Interviewer: The target is a DinB-like domain-containing protein: MGADDFRARLSEARATLAATISKAEQQWVLGTEAKWGPRKIAEHVIADENYFANAVAAALQANGLEQQNIEAVEPQHALQLLEEMAVATDRIYGYIEDGDIDKLADIPAGQGFEQTIGGTVDFAVWHLMDHSKQISEYLNTK

The starting nanobody, numbered sequentially rather than by an antibody scheme, is: QVQLVESGGGLVQAEGSLRLSCLVSGDNVDLYNVGWYRQAPGKQREFVARIFQGGGTDYADSVRGRFTISKDNSKKTLYLQMGSLQPEDTAVYYCRLRYRRSYWGQGTQVTVSS

Computed backbone of the complex, before any changes:
């Protein structure tokens, strides 16, 4: 699987998250600091899109994105922020050539992803999907 | 509607120099993600050089120190200054613009004679 597939994989994972966020309106503001609800989970995963893209940019010695404050008072706002983050981060992921995939990247080792550009993209995809499941599980708890 | 046209190729003797140009046309086109590639006879297309939005550059090991990539956003033109040319640099050279998809030029032939 080459570098040209990375943005498509991320786009598919973001679509899963968006579909999940769209179902969370009635439970959006629920949750606590001890057990995050849909709003807090969505804000976290959208903010981390910036983090993963910046890990790739640093590994390429390219400029990264400025940090953004992610506050999504409503699900529709989270959907807008997710789309804006997709546009911004895809510019960075679009730099990746096949020869870059194994370049070292500074990401946490604790989830079993290789600490490379390729591993960073795999981590970002997994992170979107894992938190989508977290929101879905919250929505299914009655 | 995005078109890329390479120019500046030709026949040159070893140790010579050439400057390639790539004119990018189309509505609201930005030279955000651009680079040069080449394809020698019987080989697959290979990366040559790229220039990042912030001005940083990256080169294939085989050309590092001999080639220089640059761009002029106002002229929508990407350049490749090629120095110390060798017969192994003989190839068709292509420019590439990457947004949501890749756009390629038709290529310009560079032939380096011994």
């Amino acid at each position: 699987m080459g570098a040209d597939d990375f943005r498509a994989r991320l786009s598919e994972a973001r679509a899963t998250l968006a579909a999940t966020i769209s179902k969370a309106e009635q439970q959006w503001v629920l949750g606590t600091e001890a057990k995050w609800g849909p709003r807090k989970i969505a804000e976290h995963v959208i903010a981390d899109e910036n983090y993963f893209a910046n890990a790739v940019a640093a590994a390429l010695q390219a400029n990264g994105l400025e940090q953004q404050n992610i506050e999504a008072v409503e699900p529709q706002h989270a959907l807008q922020l997710l789309e804006e983050m997709a546009v911004a981060t895809d510019r960075i992921y679009g730099y990746i050539e096949d020869g870059d995939i194994d370049k070292l990247a500074d990401i946490p080792a604790g989830q079993g992803f290789e600490q490379t550009i390729g591993g960073t993209v795999d981590f970002a995809v997994w992170h979107l999907m894992d938190h989508s499941k977290q929101i879905s599980e919250y929505l299914n708890t009655k | 509607q995005v078109q890329l046209v390479e120019s500046g190729g030709g026949l040159v003797q070893a140790e010579g120099s050439l400057r390639l140009s790539c004119l990018v046309s189309g509505d609201n086109v930005d030279l955000y993600n651009v680079g040069w590639y080449r394809q020698a006879p019987g080989k697959q297309r290979e990366f040559v050089a790229r220039i990042f939005q912030g001005g940083g550059t990256d080169y294939a090991d085989s050309v590092r120190g001999r080639f220089t990539i640059s761009k002029d956003n106002s002229k929508k033109t990407l350049y490749l200054q090629m120095g110390s040319l060798q017969p192994e640099d003989t190839a068709v050279y292509y420019c590439r613009l990457r947004y949501r998809r890749s756009y390629w030029g038709q290529g310009t032939q560079v032939t380096v004679s011994s």

Designer: All structures and binding changes here are computed predictions, not measurements.

Interviewer: How does the binder swap N33T fare?

Designer: N33, in CDR1, hydrogen bonds to the backbone of target G94 and rests against target Y95. The candidate ranks lower than the start and has no reliable pose. Threonine may be too short to make that bond.

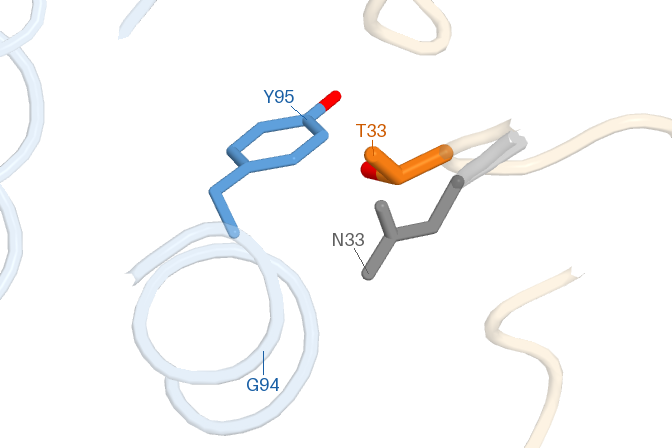
N33T overlaid on the earlier pose near target G94 and Y95, with the old side chain gray, the new one orange and target residues blue. Dashes in these pictures mark polar contacts in a single prediction; the discussion ignores those that don't recur across predictions.

Interviewer: What about Q53G with Y99Q?

Designer: Both binder residues hydrogen bond through their backbones, Q53 in CDR2 to target Y95 and Y99 in CDR3 to target R7. Predicted affinity increases, making this the running best. G53 keeps its bond, while Q99 only grazes R7. Binder G54 gains a backbone bond to target N63, and binder R98 loses its bond to target G94. Glycine may let CDR2 settle closer, but neither swap can be credited alone.

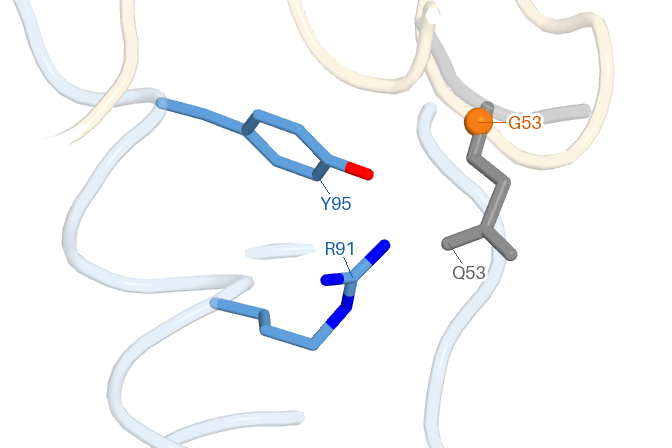
Q53G beside target R91 and Y95.

Interviewer: And N33S in the binder?

Designer: N33 still contacts target G94 and Y95. With serine, predicted affinity decreases sharply and the pose is uncertain. Like threonine, it probably cannot match the amide's reach.

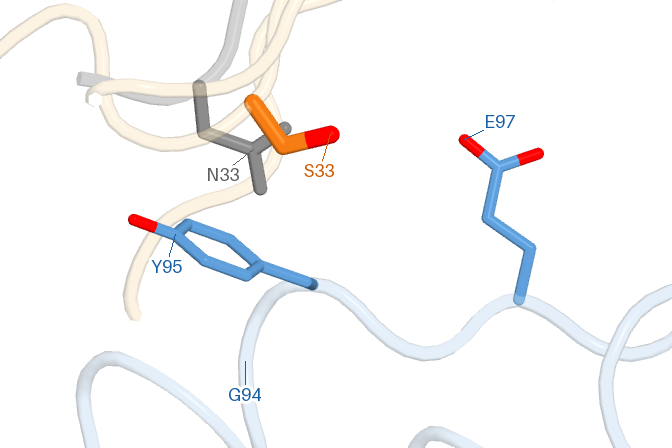
N33S with target G94, Y95 and E97.

Interviewer: What does D58A do?

Designer: Binder D58, in CDR2, forms a salt bridge with target K103, close to the like-charged target D100. The candidate ranks far lower, with no dependable placement. Losing the attraction to K103 is one possible cause.

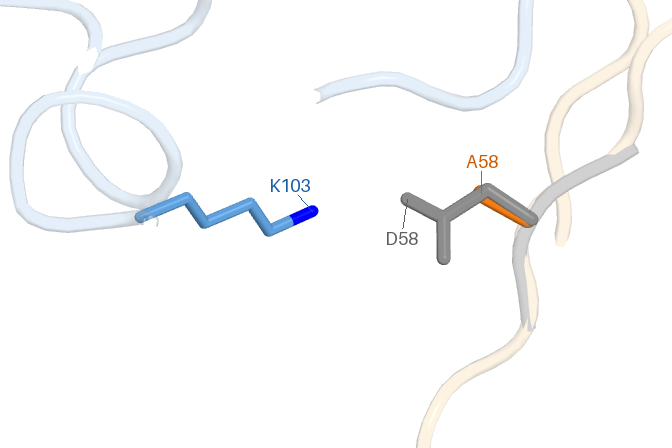
D58A overlaid on the earlier pose beside target K103.

Interviewer: How about G54S, also in CDR2?

Designer: The backbone of binder G54 bonds to target N63. Predicted affinity decreases greatly, and no clear binding mode emerges, so the contacts offer no explanation.

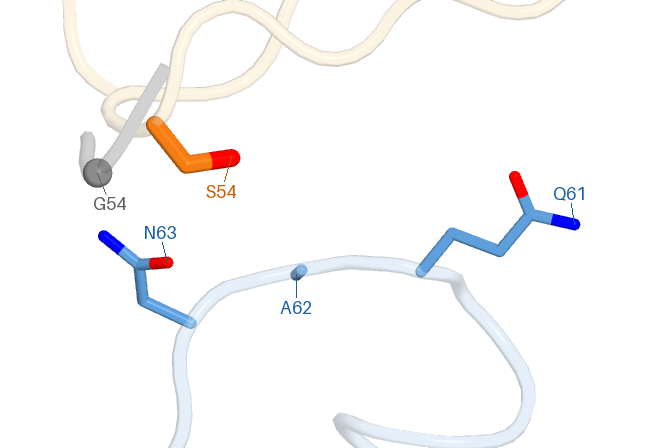
G54S near target Q61, A62 and N63.

Interviewer: What happens with R98K in CDR3?

Designer: Binder R98 makes salt bridges with target D4 and E97, bonds to the backbone of target I96, and lies near the positive target R7. Lysine ranks higher and joins the running best. It keeps both bridges and the bond, adds a bond to target G94's backbone, and avoids R7 in this pose. Its compact charged tip may fit better among these oxygens. Meanwhile, binder D58 loses its bridge to target K103, so that pairing seems dispensable.

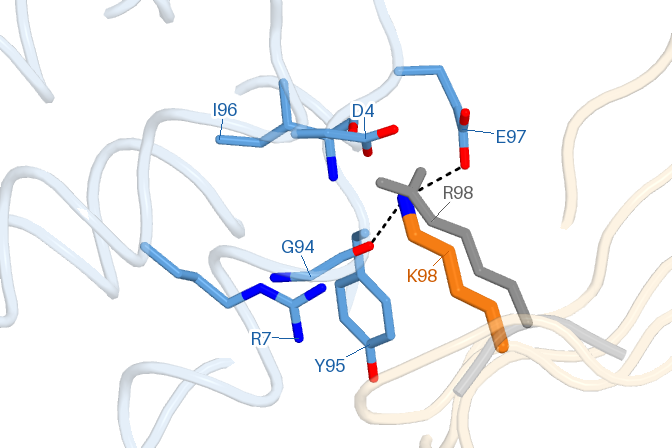
R98K among target D4, R7, G94, Y95, I96 and E97.

Interviewer: And R50G together with G54L?

Designer: Binder R50, in CDR2, bonds to the backbone of target Y95 and pairs with target D100, despite the nearby positive target K103. Binder G54 now only brushes target N63. This candidate ranks far lower and cannot be placed reliably. Either swap could be responsible.

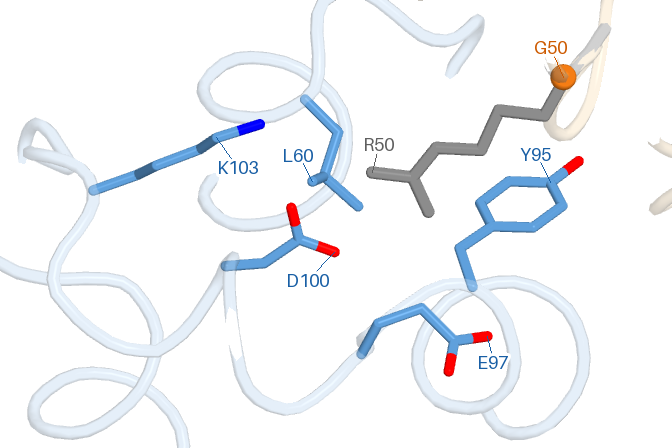
R50G from the paired swap, overlaid on the earlier pose near target Y95, D100 and K103.

Interviewer: What does R50G do alone?

Designer: It removes the arginine linking the binder to target Y95 and D100. Predicted affinity decreases steeply, leaving the pose unresolved. This swap is damaging by itself, presumably because glycine supplies neither the charge nor the side-chain hydrogen bond.

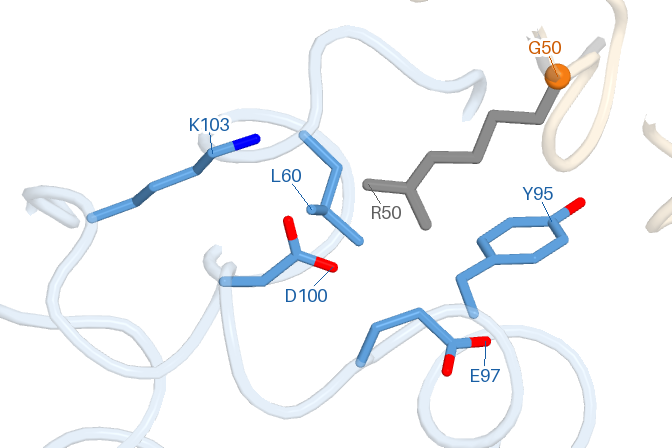
R50G overlaid on the earlier pose near target Y95, D100 and K103.

Interviewer: And G54W, where the binder's glycine skims target N63?

Designer: It ranks far below the running best, without a trustworthy pose. The large indole ring may crowd the target loop from Q61 to N63.

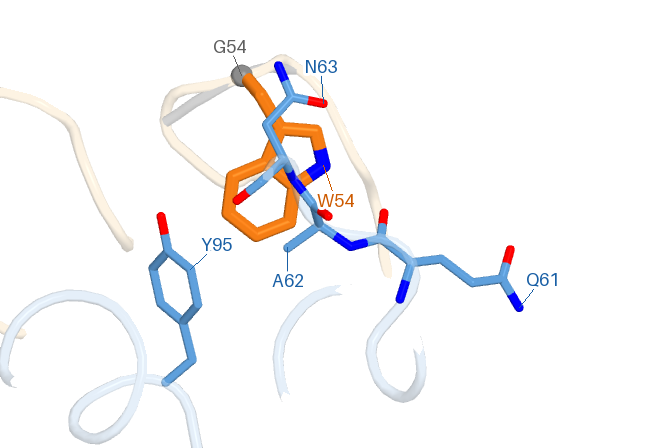
G54W overlaid on the earlier pose beside target Q61, A62, N63 and Y95.

Interviewer: How do N33D and G54S fare together?

Designer: Binder N33 bonds to target G94 and leans on target Y95, while binder G54 lightly touches target N63. There is a large decrease in predicted affinity, and the placement is uncertain. Aspartate normally cannot donate a hydrogen bond to a backbone carbonyl as asparagine can, though the serine may contribute too.

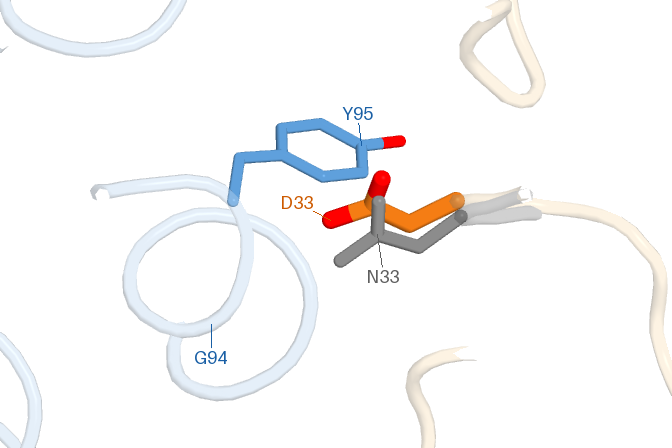
N33D overlaid on the earlier pose near target G94 and Y95.

Interviewer: What about R50Y with G53M?

Designer: Binder R50 and G53 both hydrogen bond to target Y95, and R50 also pairs with target D100. The candidate ranks much lower, with no settled pose. Tyrosine lacks the positive charge and methionine may restrict the loop, but their effects cannot be separated.

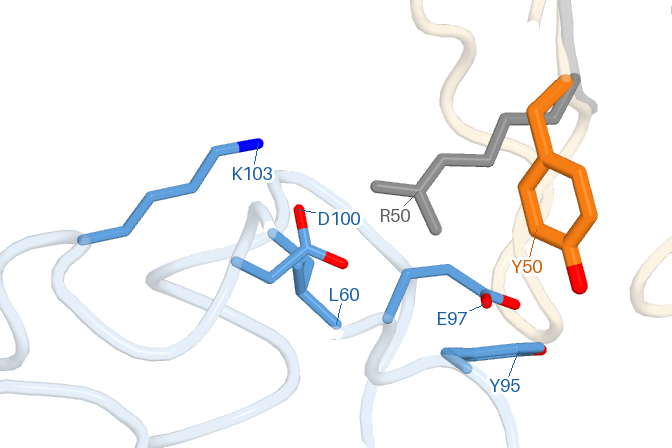
R50Y overlaid on the earlier pose near target Y95, D100 and K103.

Interviewer: And F52V in CDR2?

Designer: Binder F52 lies against target A62 and Y95. Predicted affinity decreases markedly, and the new contacts are uncertain. Valine is hydrophobic too, but probably too small to cover the surface that the ring does.

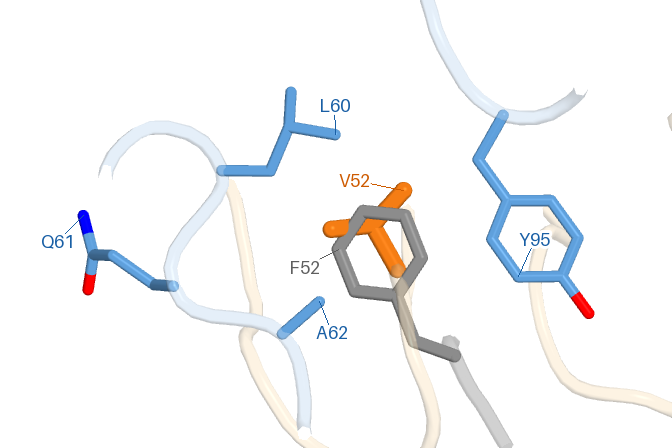
F52V with target L60, Q61, A62 and Y95.

Interviewer: How does G54S behave now that the binder carries K98?

Designer: Here the glycine makes only glancing contact with target N63. Serine ranks lower, though the drop is smaller than before. It sits against N63 and bonds to it through its own backbone, so the contacts do not explain the loss.

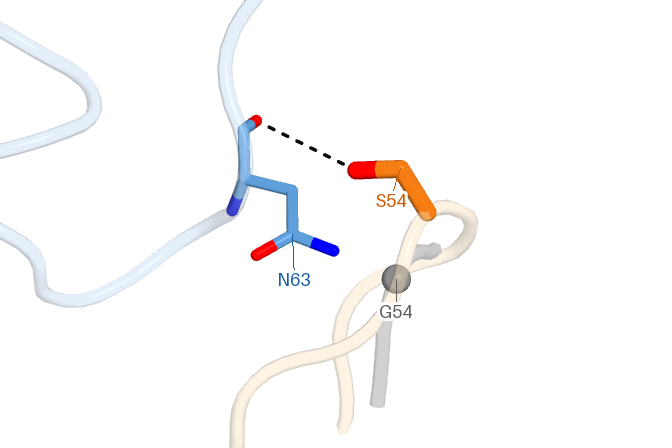
G54S beside target N63.

Interviewer: What about G56T and R100D in the binder?

Designer: G56 in CDR2 just reaches target Q61, and R100 in CDR3 grazes target R7. Predicted affinity increases, and both swaps enter the running best. T56 hydrogen bonds to Q61's backbone, while the binder's new D100 stays at the edge of R7. The added bond could help, as could replacing a positive charge near an arginine, but neither is isolated.

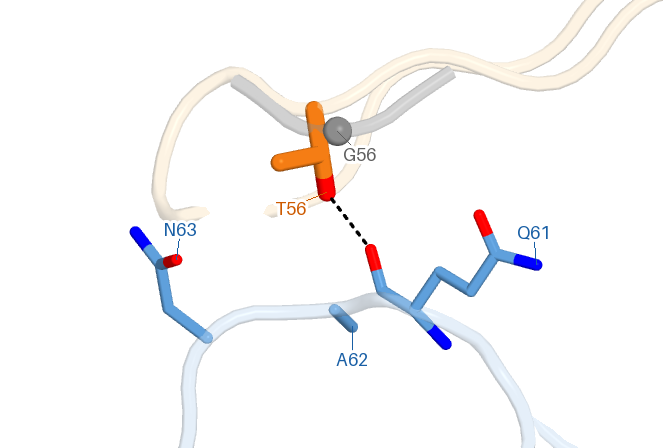
G56T near target Q61, A62 and N63.

Interviewer: What does K98A do?

Designer: Binder K98 bridges to target D4 and E97 and bonds to the backbones of target G94 and I96, with target R7 close again. Alanine ranks far lower and yields no convincing pose. A methyl group can make none of those polar links, which likely explains the drop.

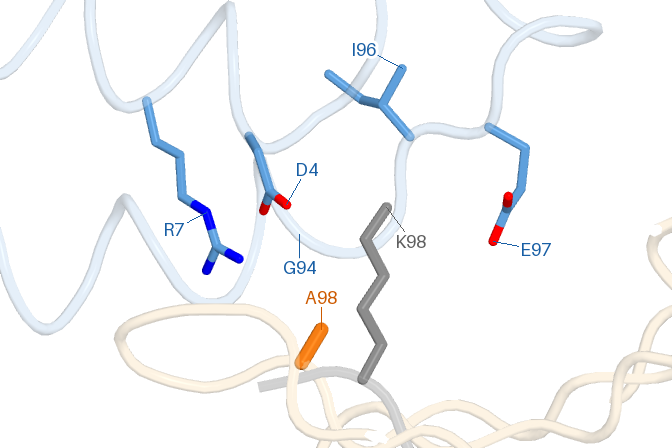
K98A among target D4, R7, G94, I96 and E97.

Interviewer: And D30N in CDR1?

Designer: Binder D30 forms a salt bridge with target R91. Predicted affinity decreases sharply, and the binding mode is unclear. Since asparagine is about the same size, the negative charge appears to be what matters.

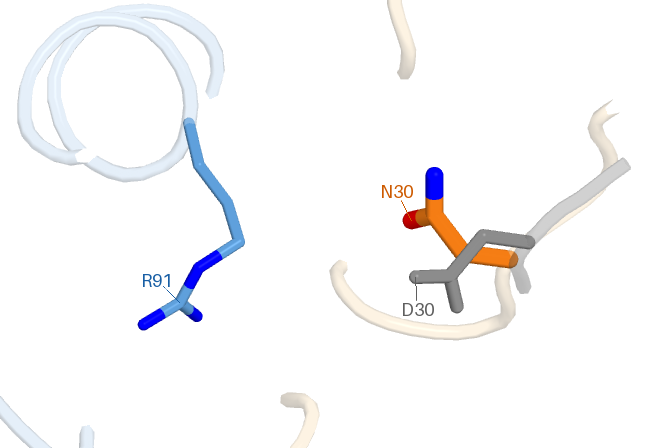
D30N beside target R91.

Interviewer: How about R50D, at the binder arginine that contacts target Y95 and D100?

Designer: That candidate ranks far lower, again without a reliable placement. Aspartate probably repels target D100, and like glycine and tyrosine it cannot replace the salt bridge.

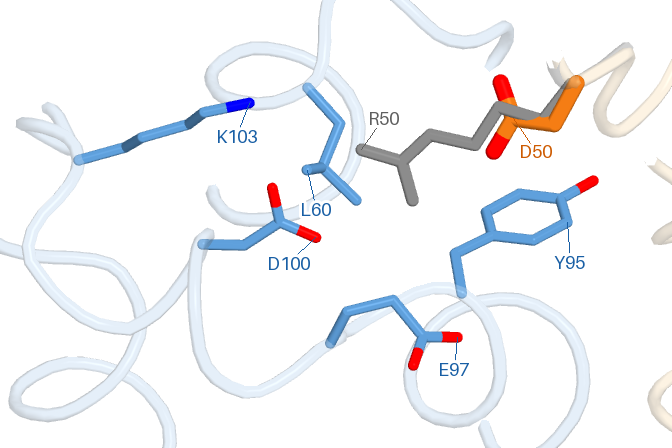
R50D overlaid on the earlier pose near target Y95, D100 and K103.

Interviewer: What happens with G54N?

Designer: In the running best, binder G54 again has a backbone bond to target N63. Predicted affinity increases, and the swap is kept. N54 retains that bond, adds one to the backbone of target Q61, and nestles against target A62 and N63. Binder G53 gains a backbone bond to N63 and binder T56 settles against Q61, although binder D58 approaches the like-charged target D100. The amide may offer a mix of reach and polarity that serine, leucine and tryptophan lack.

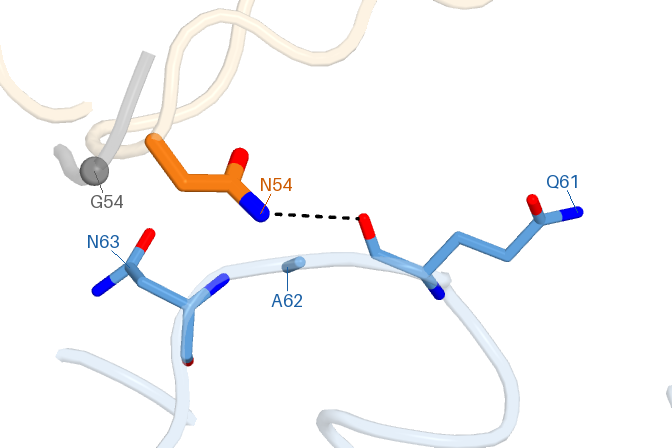
G54N with target Q61, A62 and N63.

Interviewer: Which design ranks highest overall?

Designer: The one carrying Q53G, G54N, G56T, R98K, Y99Q and R100D. It ranks far higher than the start and has a confidently predicted interface: QVQLVESGGGLVQAEGSLRLSCLVSGDNVDLYNVGWYRQAPGKQREFVARIFGNGTTDYADSVRGRFTISKDNSKKTLYLQMGSLQPEDTAVYYCRLKQDRSYWGQGTQVTVSS

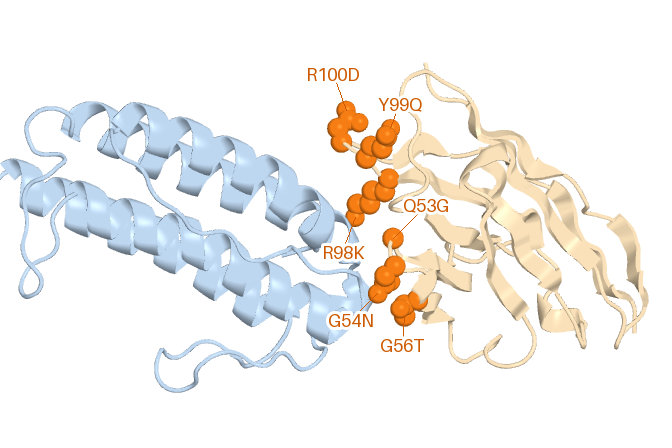
The whole final complex, with the target pale blue, the binder pale orange and side chains that differ from the start as orange spheres.

Interviewer: So what does this target want from a binder?

Designer: The predictions favor packing around target Y95, supplied by binder Y32, N33 and the aromatic F52, with N33's amide also bonding to target G94. Around that patch they favor complementary charges: an acid at binder 30 for target R91, arginine at binder 50 for target D100, and lysine over arginine at binder 98 for target D4 and E97. Binder R96 also pairs with E97, though neither it nor Y32 is varied.

Along the target loop from Q61 to N63, they favor asparagine at binder 54. Binder G53 and T56 also bond there, but each improves the ranking only as part of a tested pair, with Q99 and D100 respectively. The predictions argue against removing the charges at binder 30, 50 or 98, shrinking F52, putting a short hydroxyl side chain at 33, or placing serine or a bulky hydrophobic group at 54. They also prefer aspartate to alanine at binder 58, although the final contacts do not show why.